The target is a DUF192 domain-containing protein from Rhodobacterales.

Target sequence: MGKRGSTAFIGATFATLGFAGASFAACSQDTVSVRGDFGSAQFTVAVADTIAERSLGLMFVEQMATMQGMLFVYERPQSVSFWMRNTLIPLDLVFVDETGVIRNMSAMAQPLDETPIFGGSDIQFVLEINGGLADRLGLDVGDEMQHISFGADAVWPCAPS

Starting minibinder: ESEEELDKKLKKIIEEQVKELKKIGNLDGYSADEDISSEELVEEMMKAYKKNRKPFPVKPPKI

All structures and outcomes here are computed predictions, and no binding has been measured.

## Variant 1

Problem: What does Leu10→Met/Leu41→Val do to the starting binder?

Solution: The modelled interface deteriorates sharply. Originally Leu10 rests on target Phe60, and Leu41 on target Ile51 and Ala52. The variant cannot be placed reliably, so its contacts offer no explanation.

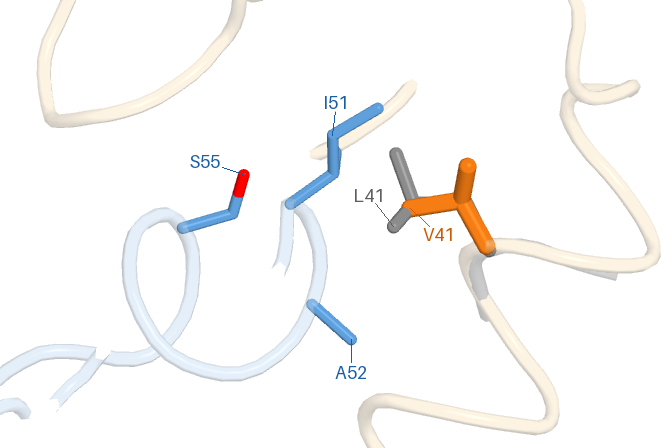
Leu41→Val beside target Ile51, Ala52 and Ser55, with the old side chain gray, the new one orange and target residues blue. These views use one predicted model apiece and draw its polar contacts as dashes; some don't hold up in repeat predictions, and the text doesn't count them.

## Variant 2

Problem: How does Ser31→Thr/Glu34→Trp fare in the binder's central loop?

Solution: The modelled interface deteriorates. Glu34 lies against target Ile51, despite the like charge of target Glu75 nearby. Neither new residue keeps a lasting contact, and binder Asp28 leaves target Trp83, suggesting a disturbed loop.

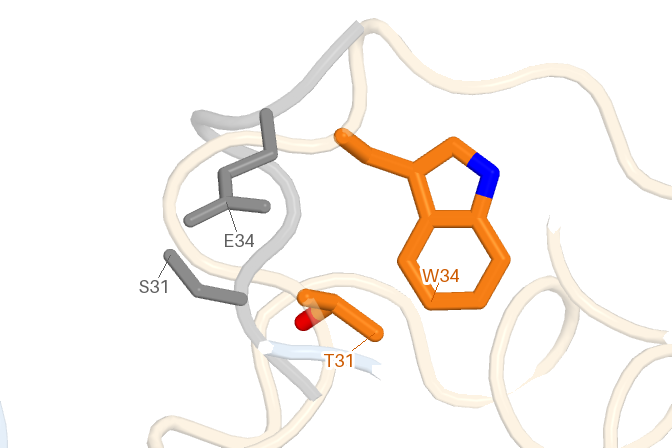
Ser31→Thr/Glu34→Trp, with the old binder laid onto the new pose and no target residue near enough to draw.

## Variant 3

Problem: What follows from Leu21→Trp/Ser31→Tyr/Phe56→Thr?

Solution: The modelled interface deteriorates greatly, leaving no dependable pose. Beforehand, Leu21 meets target Ser55 and Trp83, while Phe56 sits among target Ala46, Leu58 and Met64. Threonine may fill that nonpolar patch poorly, but the two enlarged residues could also be responsible.

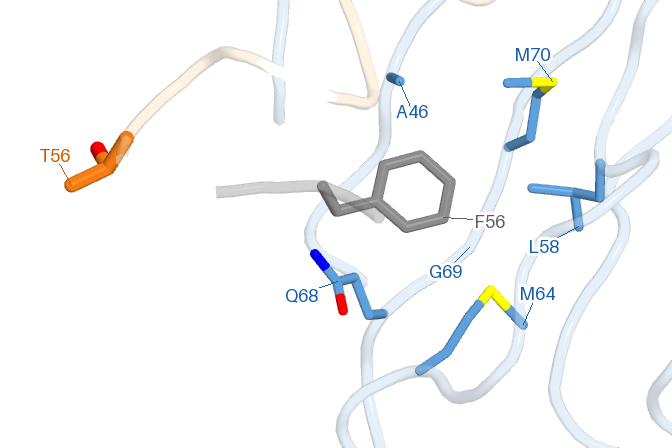
Phe56→Thr laid onto the earlier pose, near target Ala46, Leu58, Met64 and Gln68.

## Variant 4

Problem: What happens with Leu21→Val/Asp28→Leu?

Solution: This pair makes the modelled interface deteriorate. Leu28 keeps the backbone hydrogen bond to target Ser81 and gains target Ser55, Tyr74 and Phe82. However, the shorter Val21 only grazes target Ser55, and binder positions 21, 24 and 28 all lose target Trp83, which may outweigh the gains.

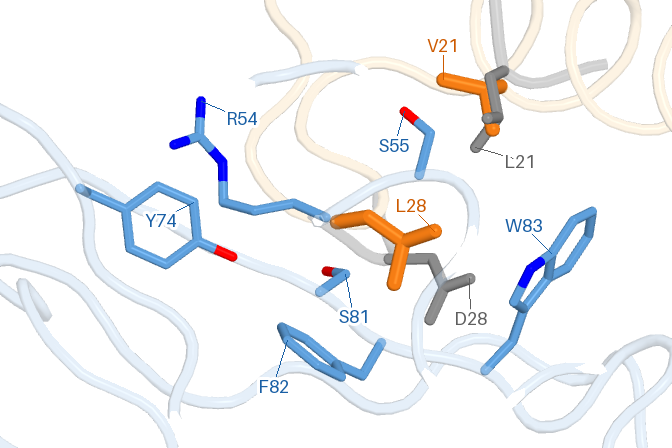
Leu21→Val/Asp28→Leu near target Ser55, Tyr74, Ser81, Phe82 and Trp83.

## Variant 5

Problem: How does the binder respond to Leu10→Tyr/Leu41→Asp?

Solution: Its modelled interface deteriorates severely, and the starting binder remains the working design. No reliable pose emerges. A charge beside nonpolar target Ile51 and Ala52 is plausibly costly, though its effect cannot be separated from the tyrosine's.

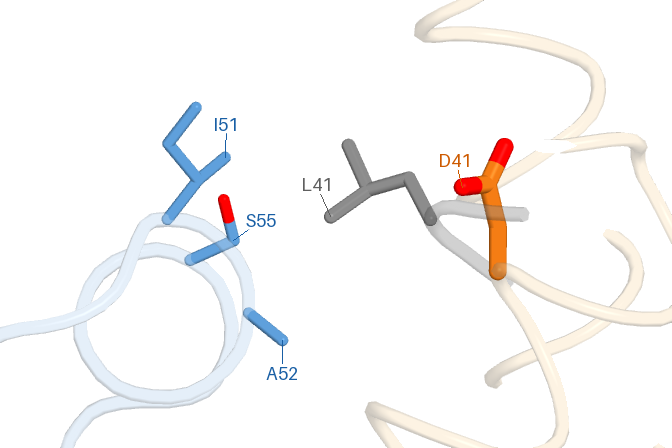
Leu41→Asp beside target Ile51, Ala52 and Ser55.

## Variant 6

Problem: What comes of Gln17→Ala/Asn52→Leu, one change in each helix?

Solution: The modelled interface improves, and this becomes the working design. Ala17 gives up hydrogen bonds to target Arg85 and Asn86. Where Asn52 had no lasting partner, Leu52 reaches target Leu56 and Val61, and binder Pro55 and Pro57 gain backbone hydrogen bonds to target Gln68 and Glu62. The added nonpolar contact is a plausible cause, but neither change is tested alone.

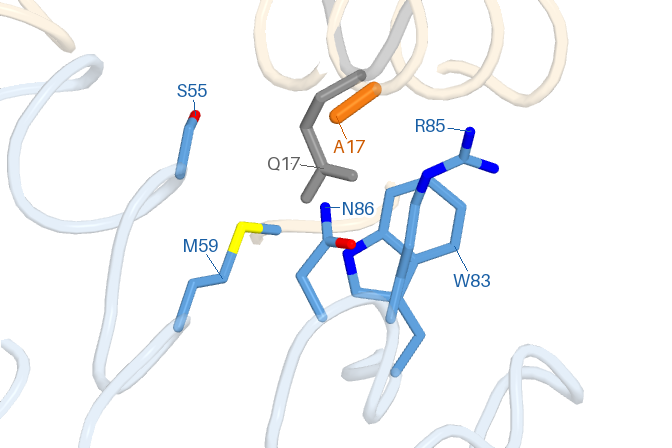
Gln17→Ala near target Met59, Trp83, Arg85 and Asn86.

## Variant 7

Problem: What is the effect of Ile36→Leu/Glu44→Met on this working design?

Solution: The modelled interface deteriorates sharply. Met44 settles against target Ala52, which Glu44 only brushed, but binder positions 36 and 41 both lose target Ile51. Isoleucine's branching may help seat the loop there in a way leucine cannot.

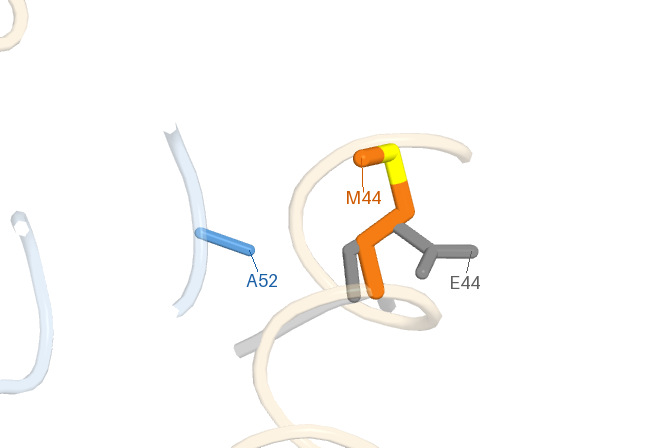
Glu44→Met beside target Ala52.

## Variant 8

Problem: Where does Leu27→Ile/Asp28→Asn in the central loop lead?

Solution: The modelled interface improves, and both changes are kept. Asp28 had become only loosely engaged, whereas Asn28 hydrogen-bonds to the backbone of target Arg54, lies against target Phe82, and bonds through its own backbone to target Tyr74 and Ser81. Ile27 retains target Trp83 and Pro116 but loses target Ser81 and Phe82. Unlike aspartate, asparagine can donate a side-chain hydrogen bond, which may suit this site.

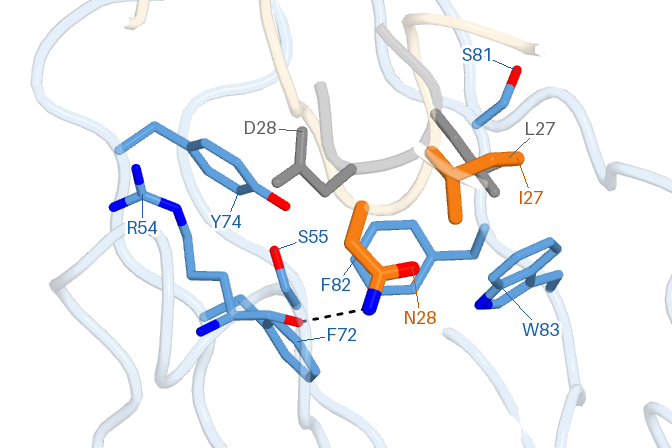
Leu27→Ile/Asp28→Asn among target Arg54, Tyr74, Ser81, Phe82 and Trp83.

## Variant 9

Problem: What does Glu16→Ala/Leu21→Glu/Leu52→Phe bring?

Solution: The modelled interface holds about level, so the working design stays. Position 16 remains marginal, Glu21 hydrogen-bonds to target Ser55 while keeping target Trp83, and Phe52 trades target Val61 for target Ala46, Ala48, Glu53 and Met70. The new contacts bring no evident net gain.

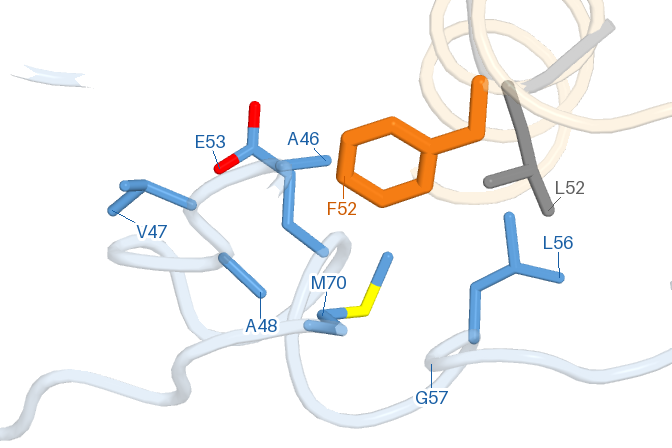
Leu52→Phe near target Ala46, Ala48, Glu53 and Met70.

## Variant 10

Problem: How does Leu21→Met/Tyr49→Phe/Pro55→Lys turn out?

Solution: With these three the modelled interface improves, and all enter the working design. Met21 keeps target Ser55 and Trp83, and Phe49 keeps target Phe60. Lys55 preserves the backbone bond to target Gln68 and adds contact with target Ala46, while binder Ile27 gains target Ser81 and Phe82. Flexible methionine may let the loop settle, though the credit cannot be divided.

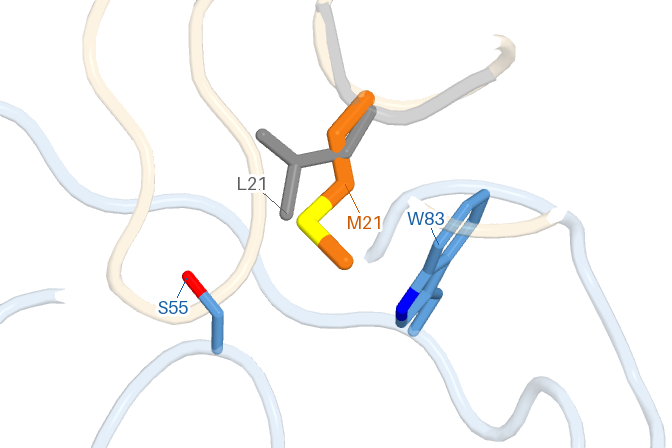
Leu21→Met beside target Ser55 and Trp83.

## Variant 11

Problem: What results from Ile27→Lys/Lys51→Arg/Leu52→Ile?

Solution: The modelled interface deteriorates. Arg51 preserves the salt bridge to target Glu53, but Lys27 loses target Phe82, and Ile52 only skims target Leu56 and Val61, where leucine sat closely. Either loss of nonpolar contact could account for the result.

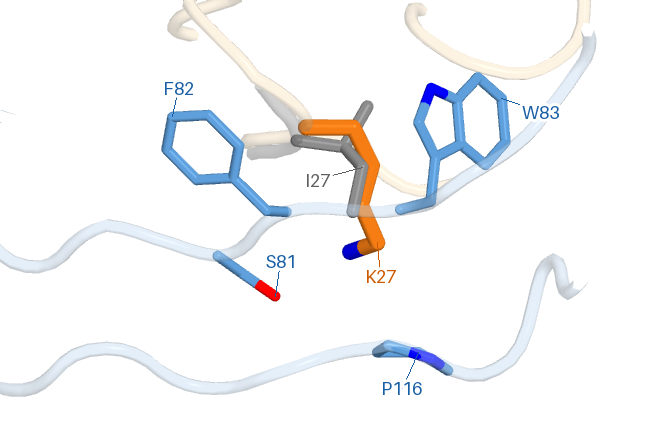
Ile27→Lys near target Ser81, Phe82, Trp83 and Pro116.

## Variant 12

Problem: What about Asn26→Ser/Met45→Tyr/Pro57→Ile?

Solution: Here the modelled interface deteriorates greatly. Ser26 drops the hydrogen bond to the backbone of target Ser79. Tyr45 bonds to target Ser55 but loses target Leu56, while Ile57 keeps the backbone pairing with target Glu62. The binder's first helix also loses contacts with target Phe60 and Trp83, perhaps because the bulky tyrosine shifts the helices.

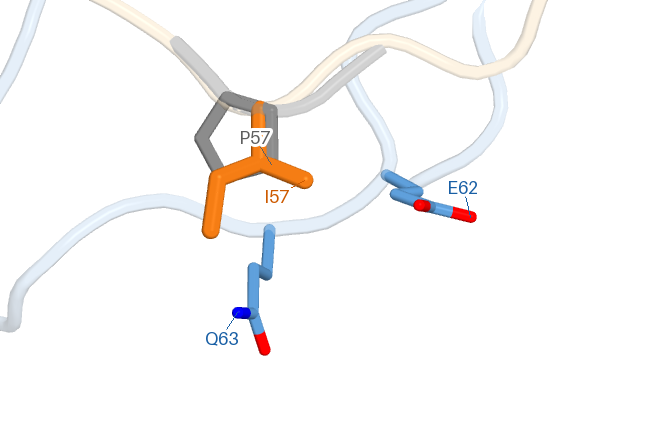
Pro57→Ile beside target Glu62 and Gln63.

## Variant 13

Problem: How does Ser2→Thr/Leu10→Val/Asn26→Glu compare with the working design?

Solution: The modelled interface is essentially unchanged, and nothing is adopted. Position 2 stays out of contact, and the smaller Val10 still reaches target Phe60. Glu26 loses the bond to target Ser79 at little apparent cost.

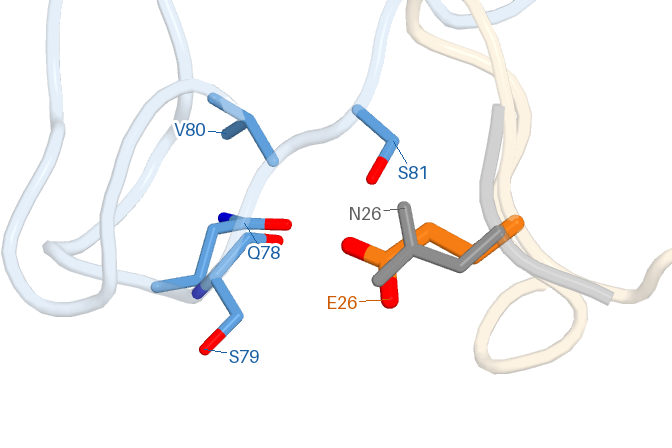
Asn26→Glu near target Gln78, Ser79, Val80 and Ser81.

## Variant 14

Problem: What happens with Ile13→Ala/Asn26→Glu?

Solution: The modelled interface stays much the same, and the working design stands. Even alanine at position 13 touches target Phe60, and binder Ile14 joins it, possibly compensating for the lost bulk. Glu26 hydrogen-bonds to the target backbone at Ser81 instead of Ser79.

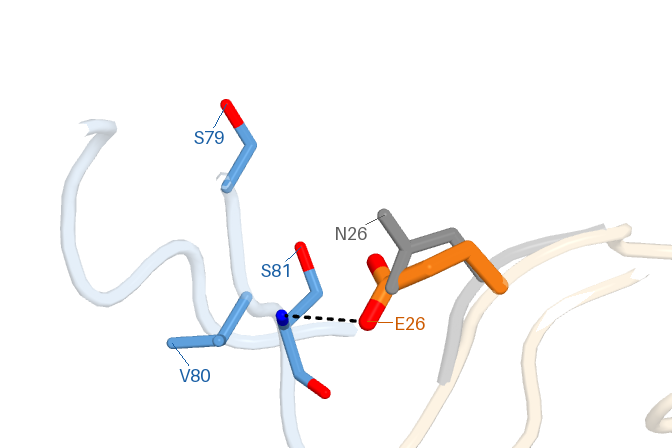
Asn26→Glu beside target Ser79, Val80 and Ser81.

## Variant 15

Problem: What does Glu20→Ser/Leu41→Lys do?

Solution: It makes the modelled interface deteriorate. Ser20 keeps target Trp83 and adds a hydrogen bond to target Arg85. Lys41 bonds to target Ser55 but gives up target Ala52, and binder Ile36 loses target Ile51. The new polar bonds apparently fail to repay the lost nonpolar packing.

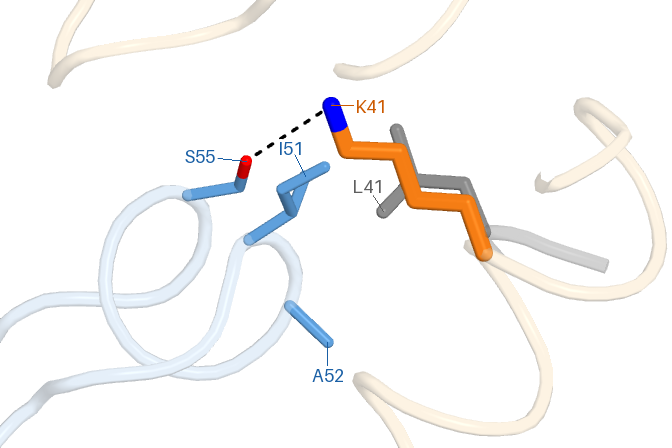
Leu41→Lys beside target Ile51, Ala52 and Ser55.

## Variant 16

Problem: How does Asn26→Glu/Ser38→Ala fare?

Solution: There is no real shift in the modelled interface, and neither change is kept. Glu26 gives up the bond to target Ser79 for a glancing contact. Position 38, in the second helix, has no regular partner before or after.

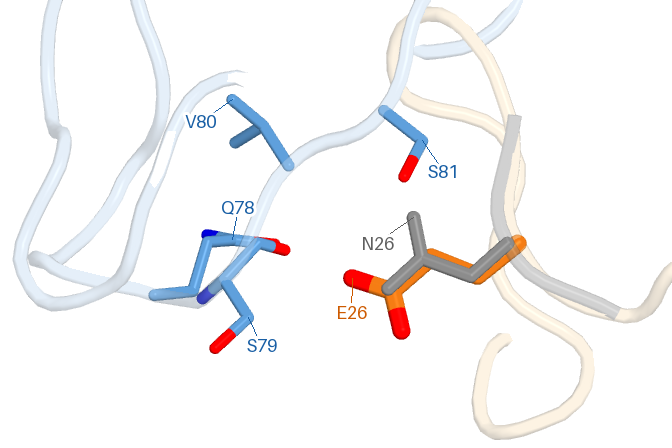
Asn26→Glu alongside target Gln78, Ser79, Val80 and Ser81.

## Variant 17

Problem: What follows from Asn28→Asp/Phe56→Gly?

Solution: The modelled interface deteriorates. Asp28 keeps several hydrogen bonds but loses target Arg54 and Phe82. Glycine has no side chain to replace the ring lying against target Ala46, Leu58, Val61, Met64 and Gln68, and binder Leu52 also loses its packing. Vacating that patch probably matters, though both changes may contribute.

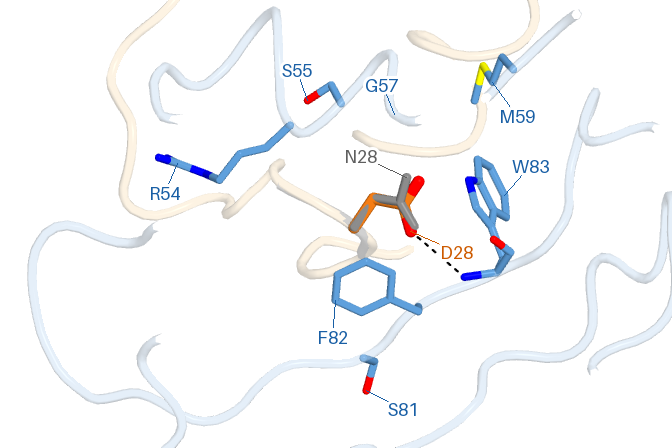
Asn28→Asp near target Arg54, Ser81, Phe82 and Trp83.

## Variant 18

Problem: What comes of Glu3→Asp/Leu10→Val/Asn26→Glu?

Solution: The modelled interface remains about even, and the working design is retained. Position 3 has no steady partner either way, Val10 maintains contact with target Phe60, and Glu26 merely brushes target Ser79 where asparagine bonded.

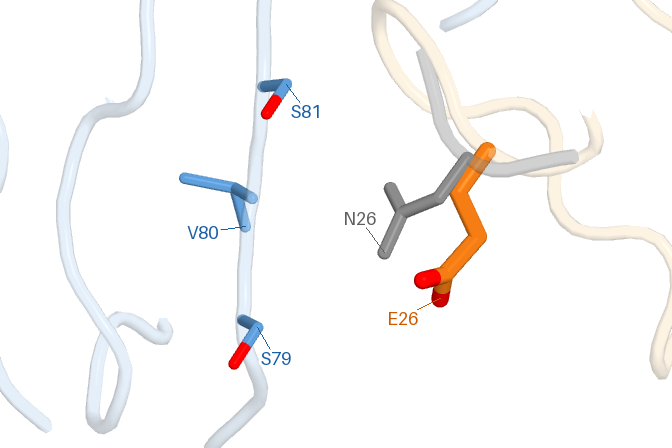
Asn26→Glu near target Ser79, Val80 and Ser81.

## What the target wants

The best design is variant 10, whose modelled interface improves greatly on the start. It carries Gln17→Ala/Leu21→Met/Leu27→Ile/Asp28→Asn/Tyr49→Phe/Asn52→Leu/Pro55→Lys.

Final sequence: ESEEELDKKLKKIIEEAVKEMKKIGNINGYSADEDISSEELVEEMMKAFKKLRKKFPVKPPKI

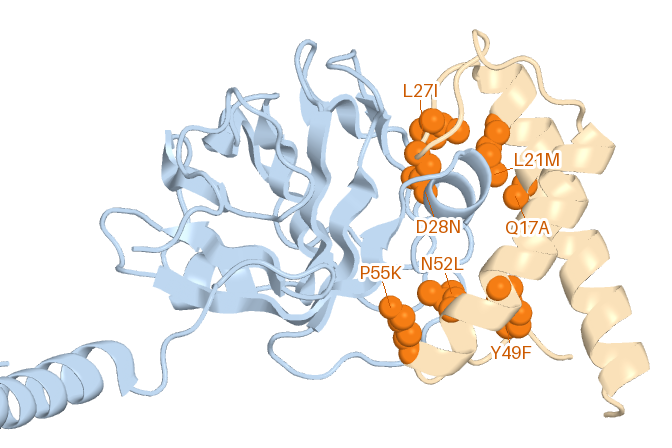
The final complex, with the target pale blue, the binder pale orange and side chains that differ from the start as orange spheres.

The predictions favor nonpolar side chains over several target patches: binder Ile36 and Leu41 at target Ile51, binder Met45 and Leu52 at target Leu56, binder Phe56 at target Leu58 and Met64, and binder Met21 and Ile27 at target Trp83. Binder Leu10, Ile13 and Phe49 surround target Phe60. The favored polar contacts include a neutral amide at binder position 28 bonding to the target backbone, a salt bridge from binder Lys51 to target Glu53, and backbone pairing between the binder's tail and target Phe60 and Glu62.

Smaller nonpolar residues appear tolerated at binder positions 10 and 13, as does glutamate at 26. The predictions disfavor variants that shorten or charge Leu41, remove the Phe56 ring, put tyrosine at 45 or lysine at 27, or swap leucine and isoleucine at 36 or 52. Because every variant combines changes, these preferences for individual positions remain inferences.